The target is a RelE/ParE family toxin from a type II toxin-antitoxin system of Varibaculum. Its binding site combines the N-terminal strand, the neighbouring helices, and a loop and strand nearer the C terminus.

Target sequence: MLIRFSSTKLQKSCSTQANRKRAYGSQIANSLRLRLAELQYAENMNNLLQGTGKWERLTGNFASHWSARLSGNWRLIVRPGNTTRQIEVVVEVVDIRDYH

The starting design is an 82-residue minibinder: QPPRLNVPGAIREELGDISLAGRVEDGETVYYVEVDDLIVLPESRRELLEYIDGLSRRERRILRRLRRRVEAALAAAEAAAQ

Folding the sequences together gives this model.
Amino acid sequence: MLIRFSSTKLQKSCSTQANRKRAYGSQIANSLRLRLAELQYAENMNNLLQGTGKWERLTGNFASHWSARLSGNWRLIVRPGNTTRQIEVVVEVVDIRDYH
Amino acid sequence: QPPRLNVPGAIREELGDISLAGRVEDGETVYYVEVDDLIVLPESRRELLEYIDGLSRRERRILRRLRRRVEAALAAAEAAAQ
Repeated sequence: MLIRFSSTKLQKSCSTQANRKRAYGSQIANSLRLRLAELQYAENMNNLLQGTGKWERLTGNFASHWSARLSGNWRLIVRPGNTTRQIEVVVEVVDIRDYH
Repeated sequence: QPPRLNVPGAIREELGDISLAGRVEDGETVYYVEVDDLIVLPESRRELLEYIDGLSRRERRILRRLRRRVEAALAAAEAAAQ
């Protein structure tokens, strides 16, 4: 899938491994690299559930969102995006946060 | 195989591990950027420029050059279609 980010801050933080390490530290950056690669290789959102990334669909107010664990309490939050003229499936990175 | 930037109907320019593609969708230009191991979709020129400004000096210089080439080629293709 193609990746879109909900903010320029998220996009900058994720854009290279150096930026990921600067934003989140090496451990989270390494997990984040793997989760972003899974998003890129997956054909659609359901394809993520069949992988090793421990992706799960959220419930309640976030029912349209999917989550992957990065490290400890840190999570990557994503949602389906609009397809670009039905050529490519798009996923949007919504947040990277610590759930204490 | 790692993913490669290959969007049908897009004009694509590259230099090393950096590439930029553009395509006109509903009267607007949509951009696709590859830097190293990540392909991203800044869906507007404003989002693209903000993304570029957050990169290293080398990456910014390359992407600004690629953006000019892609935009020039898109403009030429648009003119030829009229």

All the structures and binding outcomes described here are computed, and none has been measured.

At the start, the binder's fourth strand lies along the toxin's N-terminal strand, with a backbone hydrogen bond joining binder Leu41 to target Ile3. The preceding binder loop faces target Arg20 and Arg33, while the binder's first helix rests against target Thr8, Gln11 and Ser15.

Trial 1 makes L41A, which is predicted to underperform the starting design. Besides pairing with target Ile3, binder Leu41 lays its side chain against target Val90. The alanine variant cannot be placed reliably on the toxin, which suggests that the larger hydrophobic side chain helps hold the strand in place.

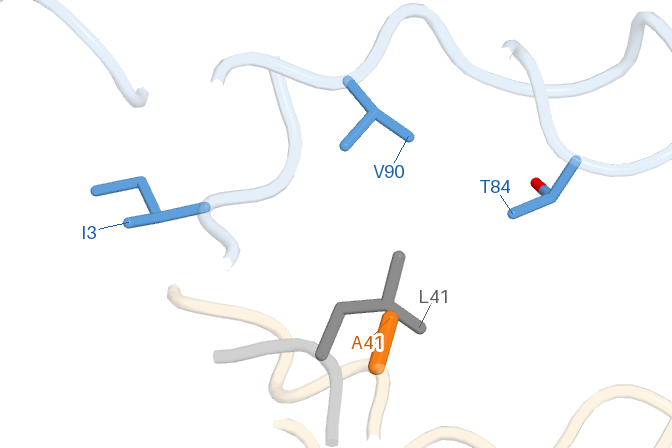
L41A is overlaid on the earlier pose, with the old side chain gray, the new one orange, and target Ile3, Thr84 and Val90 blue. Throughout, dashed lines are the polar contacts of just the one model drawn; the text goes by what most predictions agree on, which may be fewer bonds.

In trial 2, the L15I variant is a better predicted binder and becomes the running best. Neither side chain at this first-strand position keeps contact with the target, so the effect is presumably indirect, perhaps through isoleucine's preference for strands. Binder Arg23 and Tyr32 now engage target Glu88, although contacts with target Phe5 and Thr8 and the backbone bond to Ile3 are lost.

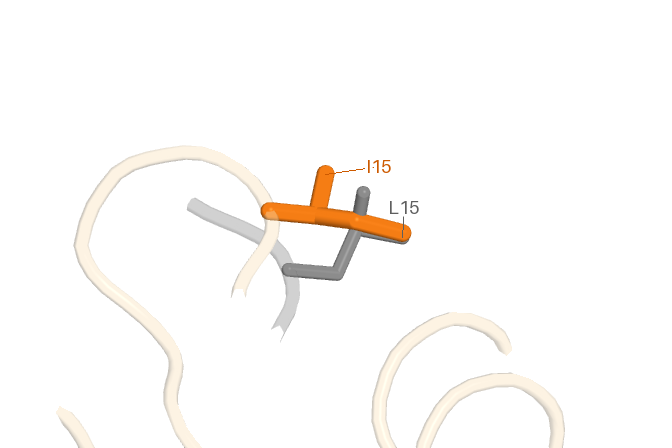
L15I is shown, with no target residue near enough to draw.

Trial 3 combines V33A and D36E, and predicted affinity drops sharply. Binder Val33, in the third strand, has no lasting target contact, while loop residue Asp36 touches target Thr16 and hydrogen-bonds to the backbone of Gln17. No dependable binding mode emerges. Trimming the valine may weaken the binder's fold, but the two effects cannot be separated.

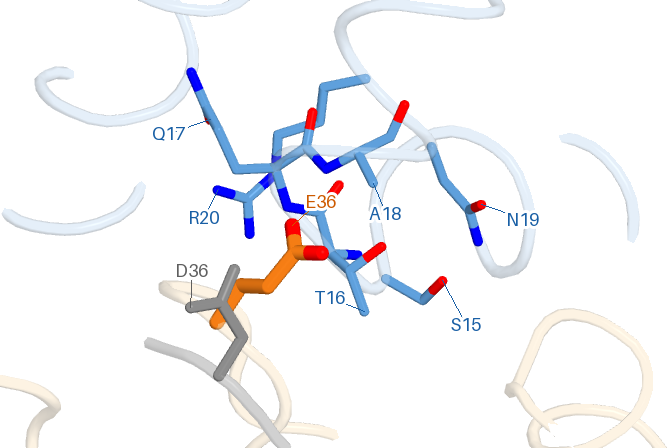
D36E is overlaid on the earlier pose beside target Ser15 through Arg20.

Carrying V35M, the binder in trial 4 is expected to fall short of the running best. Its third-strand Val35 only grazes target Ser15 and Thr16, and the variant's placement is uncertain. A long, flexible methionine may fit this spot less well than a compact, branched residue.

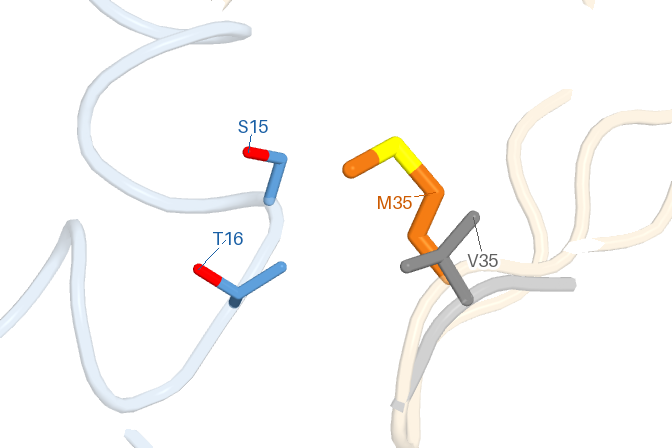
V35M appears with target Ser15 and Thr16.

The P42L variant of trial 5 is modelled as a far worse binder. Binder Pro42, in the fourth strand, makes a backbone hydrogen bond to target Arg85, and the variant has no well-defined pose. Leucine offers the same carbonyl, so that contact alone does not explain the loss in this background.

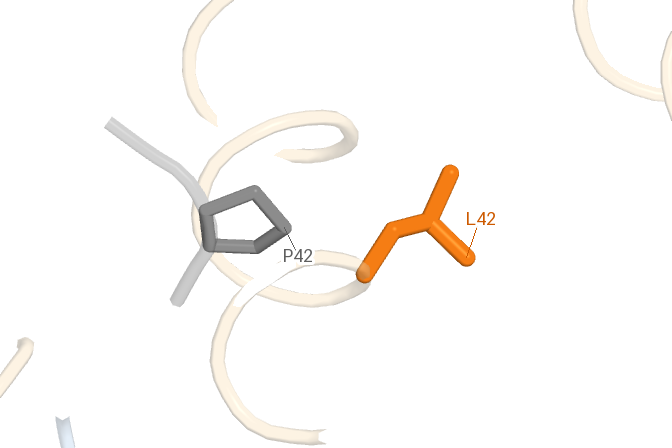
P42L is overlaid on the earlier pose, with no target residue in drawing range.

With V40T in trial 6, predicted affinity goes down. Binder Val40, also in the fourth strand, lightly touches target Ile3 and Phe5, whereas the threonine cannot be located with confidence. The two side chains are nearly the same shape, so the likely cost is a hydroxyl in hydrophobic surroundings.

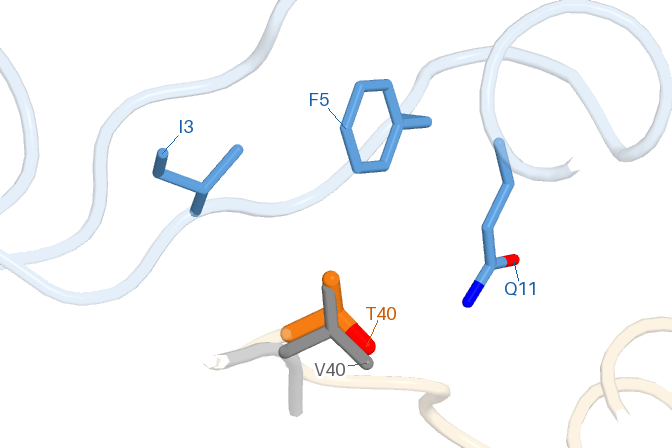
V40T appears with target Ile3, Phe5 and Gln11.

Trial 7 pairs V40T with S44D, and this binder is predicted to trail the running best by a wide margin. Binder Ser44 is a loop residue without a regular target partner, and again no clear complex forms. The drop exceeds that for V40T alone, suggesting that the aspartate adds a penalty, though the contacts do not reveal why.

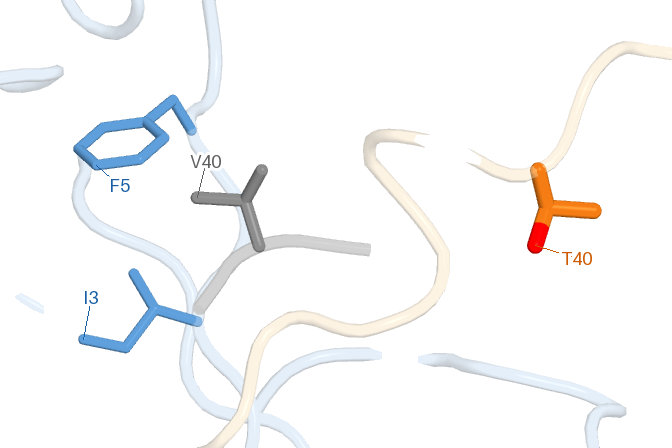
V40T is overlaid on the earlier pose beside target Ile3 and Phe5.

In trial 8, the variant with D36E and P42L is computed to bind far worse. The original residues contact target Thr16, Gln17 and Arg85, and their replacements have no trustworthy position. P42L alone already costs heavily in this background, so we learn little about the glutamate.

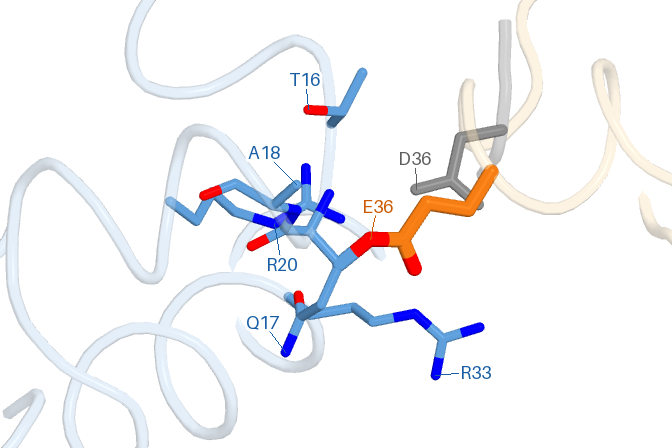
D36E appears with target Thr16, Gln17, Ala18, Arg20 and Arg33.

Trial 9 introduces I39P, and predicted affinity falls steeply. The backbone of binder Ile39 hydrogen-bonds to target Gln40, while the variant finds no settled pose. Proline lacks an amide hydrogen and restricts the backbone, which probably distorts this part of the fourth strand.

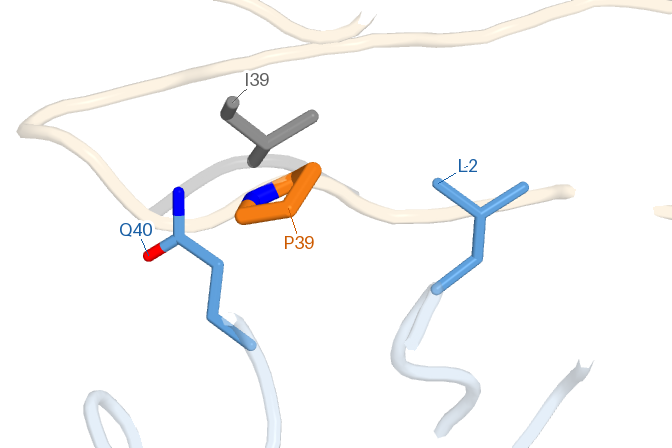
I39P appears with target Leu2 and Gln40.

The trial 10 binder carries P3V and is predicted to underperform the running best. In the binder's N-terminal loop, Pro3 rests on target Tyr41, whereas valine lies against Gln40. Proline rings sit well on aromatic faces, and giving up that pairing may account for the loss.

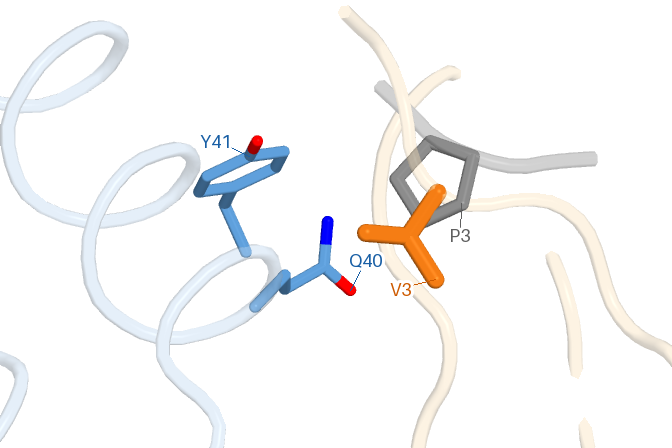
P3V appears with target Gln40 and Tyr41.

In trial 11, the variant with D36E and D37G is a far better predicted binder, and both mutations join L15I in the running best. Binder Glu36 keeps the contacts with target Thr16 and Gln17 and adds a salt bridge to Arg20. Binder Gly37 gives up the aspartate's bridges to target Arg20 and Arg33 but retains the backbone bond to Gln40.

Further along, the binder's fourth strand gains packing on target Gln40 and Phe5 and recovers its backbone bond to Ile3, while some packing on Ser15 and Arg85 goes. Glycine's flexibility may let the strand settle as the longer glutamate reaches the arginine. Neither mutation is tested alone, so the credit belongs to the pair.

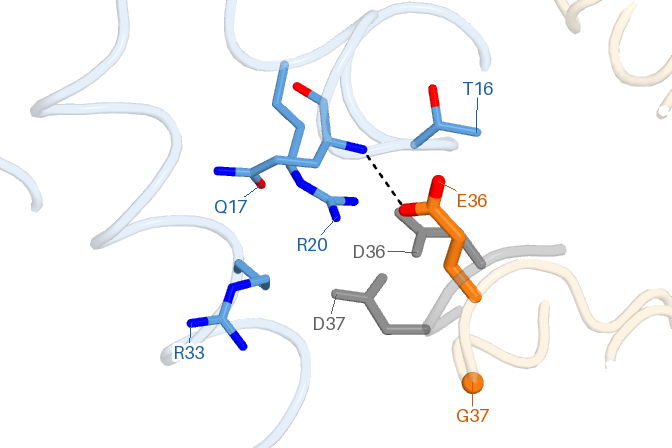
D36E and D37G appear with target Thr16, Gln17, Arg20 and Arg33.

For R23G with E36P in trial 12, predicted affinity goes far down. Binder Arg23, in the second strand, touches and hydrogen-bonds to target Gln86, and binder Glu36 bridges to target Arg20. The variant has no convincing docked arrangement. Both mutations remove charged side chains and alter backbone freedom, so either could be responsible.

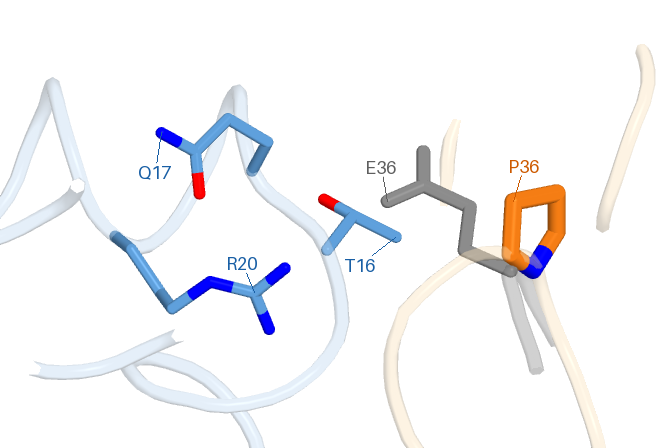
E36P is overlaid on the earlier pose beside target Thr16, Gln17 and Arg20.

Trial 13 makes E14S, which is predicted to outperform the running best and is carried forward. Neither glutamate nor serine at this first-strand position holds a target contact. The mutation removes a negative charge, but the interface offers no direct explanation for the gain.

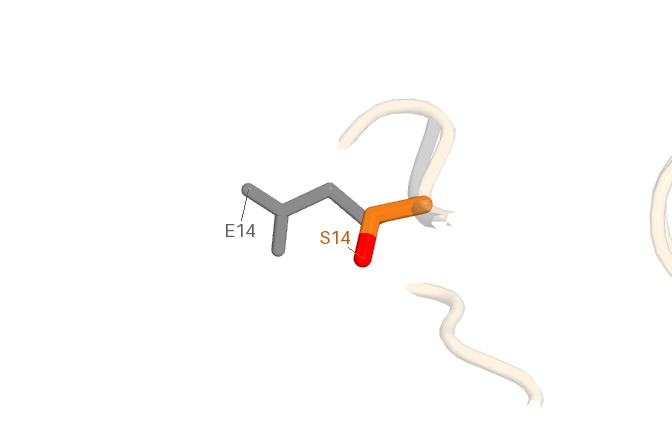
E14S is shown, with no target residue near enough to draw.

The I39Y variant of trial 14 is expected to be a much poorer binder. By now binder Ile39 nestles against target Leu2 and Gln40, keeping its backbone bond to the latter. Tyrosine leaves the pose unresolved. Together with the proline result, this suggests a need for a moderately sized aliphatic residue that suits a strand.

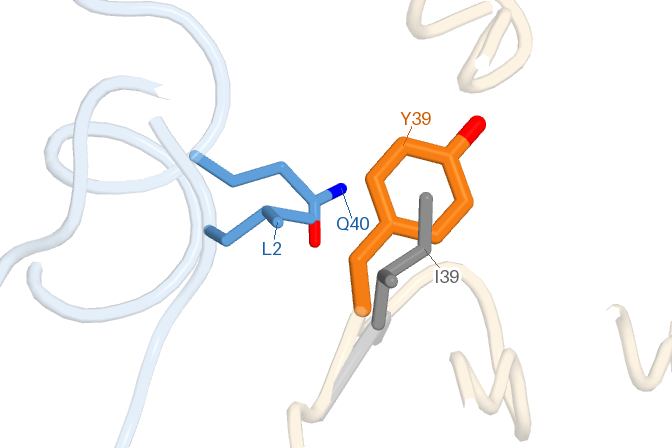
I39Y appears with target Leu2 and Gln40.

Trial 15 returns to P42L, and predicted affinity goes up, so the leucine is kept. In this background binder Pro42 has no bond to target Arg85 and merely brushes Gln11, while leucine brushes both Gln11 and Arg4. Binder Glu47 trades a backbone hydrogen bond with target Gln11 for a salt bridge to Arg4, and binder Glu43 no longer sits near the like-charged target Glu92. This same mutation was strongly disfavored before D36E, D37G and E14S, so those changes have plausibly altered how the strand sits.

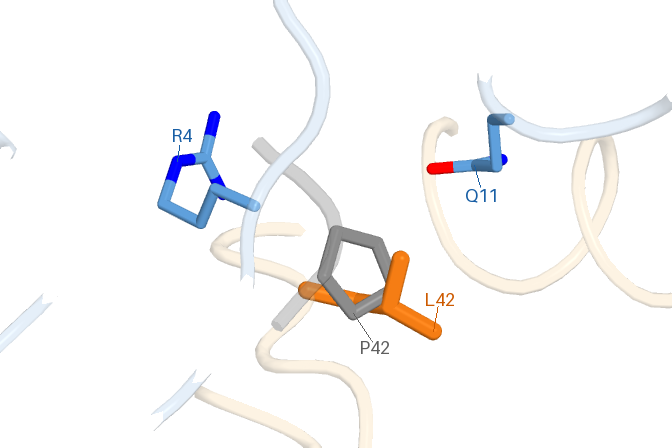
P42L appears with target Arg4 and Gln11.

With E47H and Y51S, the binder in trial 16 is predicted to fall far below the running best. Both positions lie in its first helix, where Glu47 pairs with target Arg4 and Tyr51 covers target Gln11 and Ser15. The variant cannot be positioned reliably. Losing the negative charge, the broad aromatic surface, or both could explain that.

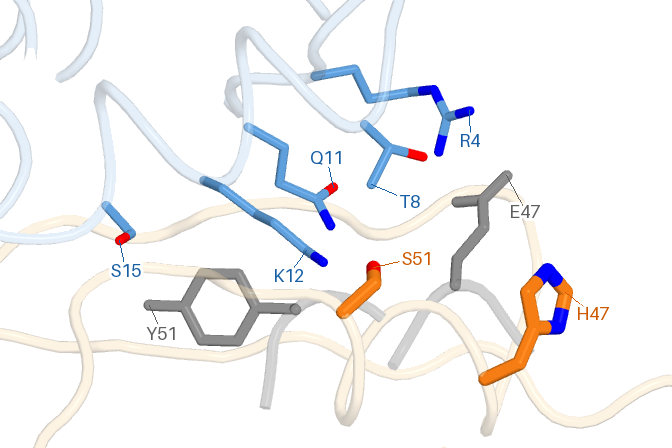
E47H and Y51S are overlaid on the earlier pose beside target Arg4, Thr8, Gln11, Lys12 and Ser15.

In trial 17, the P2N variant is modelled to bind about as well as the running best, which stays unchanged. Binder Pro2, in the N-terminal loop, leans on target Tyr41, whereas asparagine hydrogen-bonds to it through backbone and side chain. The polar contacts seem roughly to repay the lost packing.

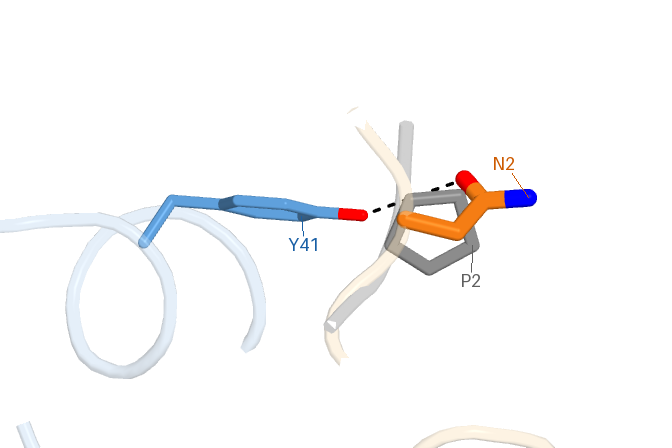
P2N appears with target Tyr41.

Trial 18 makes L38T, and predicted affinity drops a long way. Binder Leu38 reaches from the fourth strand to target Leu36, while threonine only skims target Ile3 and Gln40. Binder Ile39 gains a backbone bond to target Ile3, but this apparently cannot replace the leucine's hydrophobic contact.

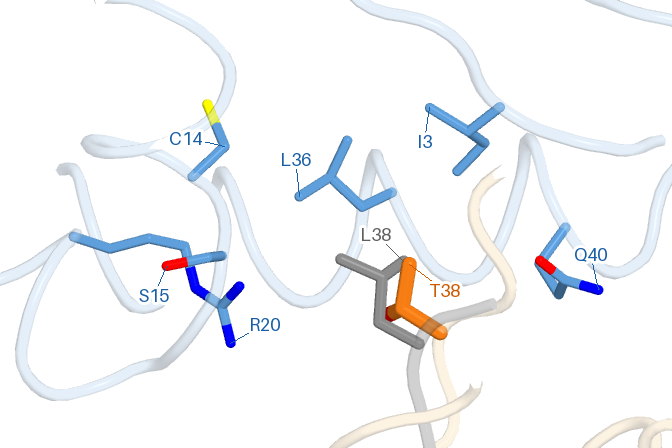
L38T appears with target Ile3, Cys14, Ser15, Arg20, Leu36 and Gln40.

The best design overall comes from trial 15 and carries E14S, L15I, D36E, D37G and P42L. It is predicted to bind far better than the starting design, with a confidently modelled interface.

Final sequence: QPPRLNVPGAIRESIGDISLAGRVEDGETVYYVEVEGLIVLLESRRELLEYIDGLSRRERRILRRLRRRVEAALAAAEAAAQ

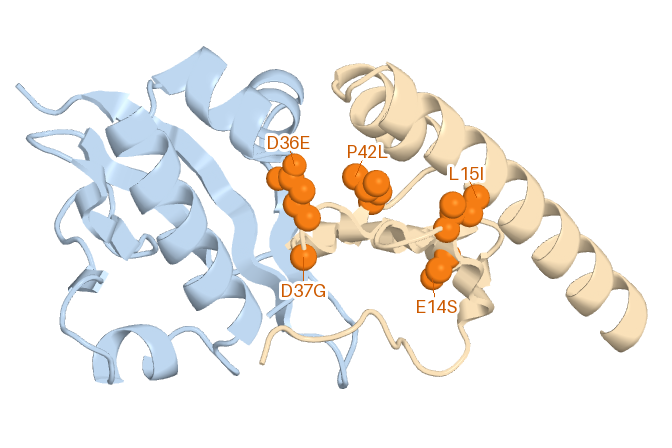
The final complex shows the target in pale blue and the binder in pale orange, with side chains that differ from the start as orange spheres.

Against this toxin, the predictions favor a hydrophobic binder strand paired with the target's N-terminal strand. Binder Leu38 reaches target Leu36, Ile39 meets target Gln40, Val40 meets target Phe5, and Leu41 covers target Leu2, Arg4 and Val90 while bonding to the Ile3 backbone. Leading into that strand, they favor Glu36 together with Gly37, placing an acid beside target Arg20 on a flexible loop.

Around this core, the favored design sets binder Glu43 and Glu47 against target Arg4, aromatic Tyr51 against target Gln11 and Ser15, and Pro3 against target Tyr41, although only the proline is tested individually. Binder position 2 accepts either proline or asparagine. Ser14 and Ile15 appear to help the binder indirectly, and Leu42 is favored only in the later background. The clearest changes to avoid lie in the binder's fourth strand: a small polar residue at 38 or 40, proline or a bulky aromatic at 39, and a truncated side chain at 41.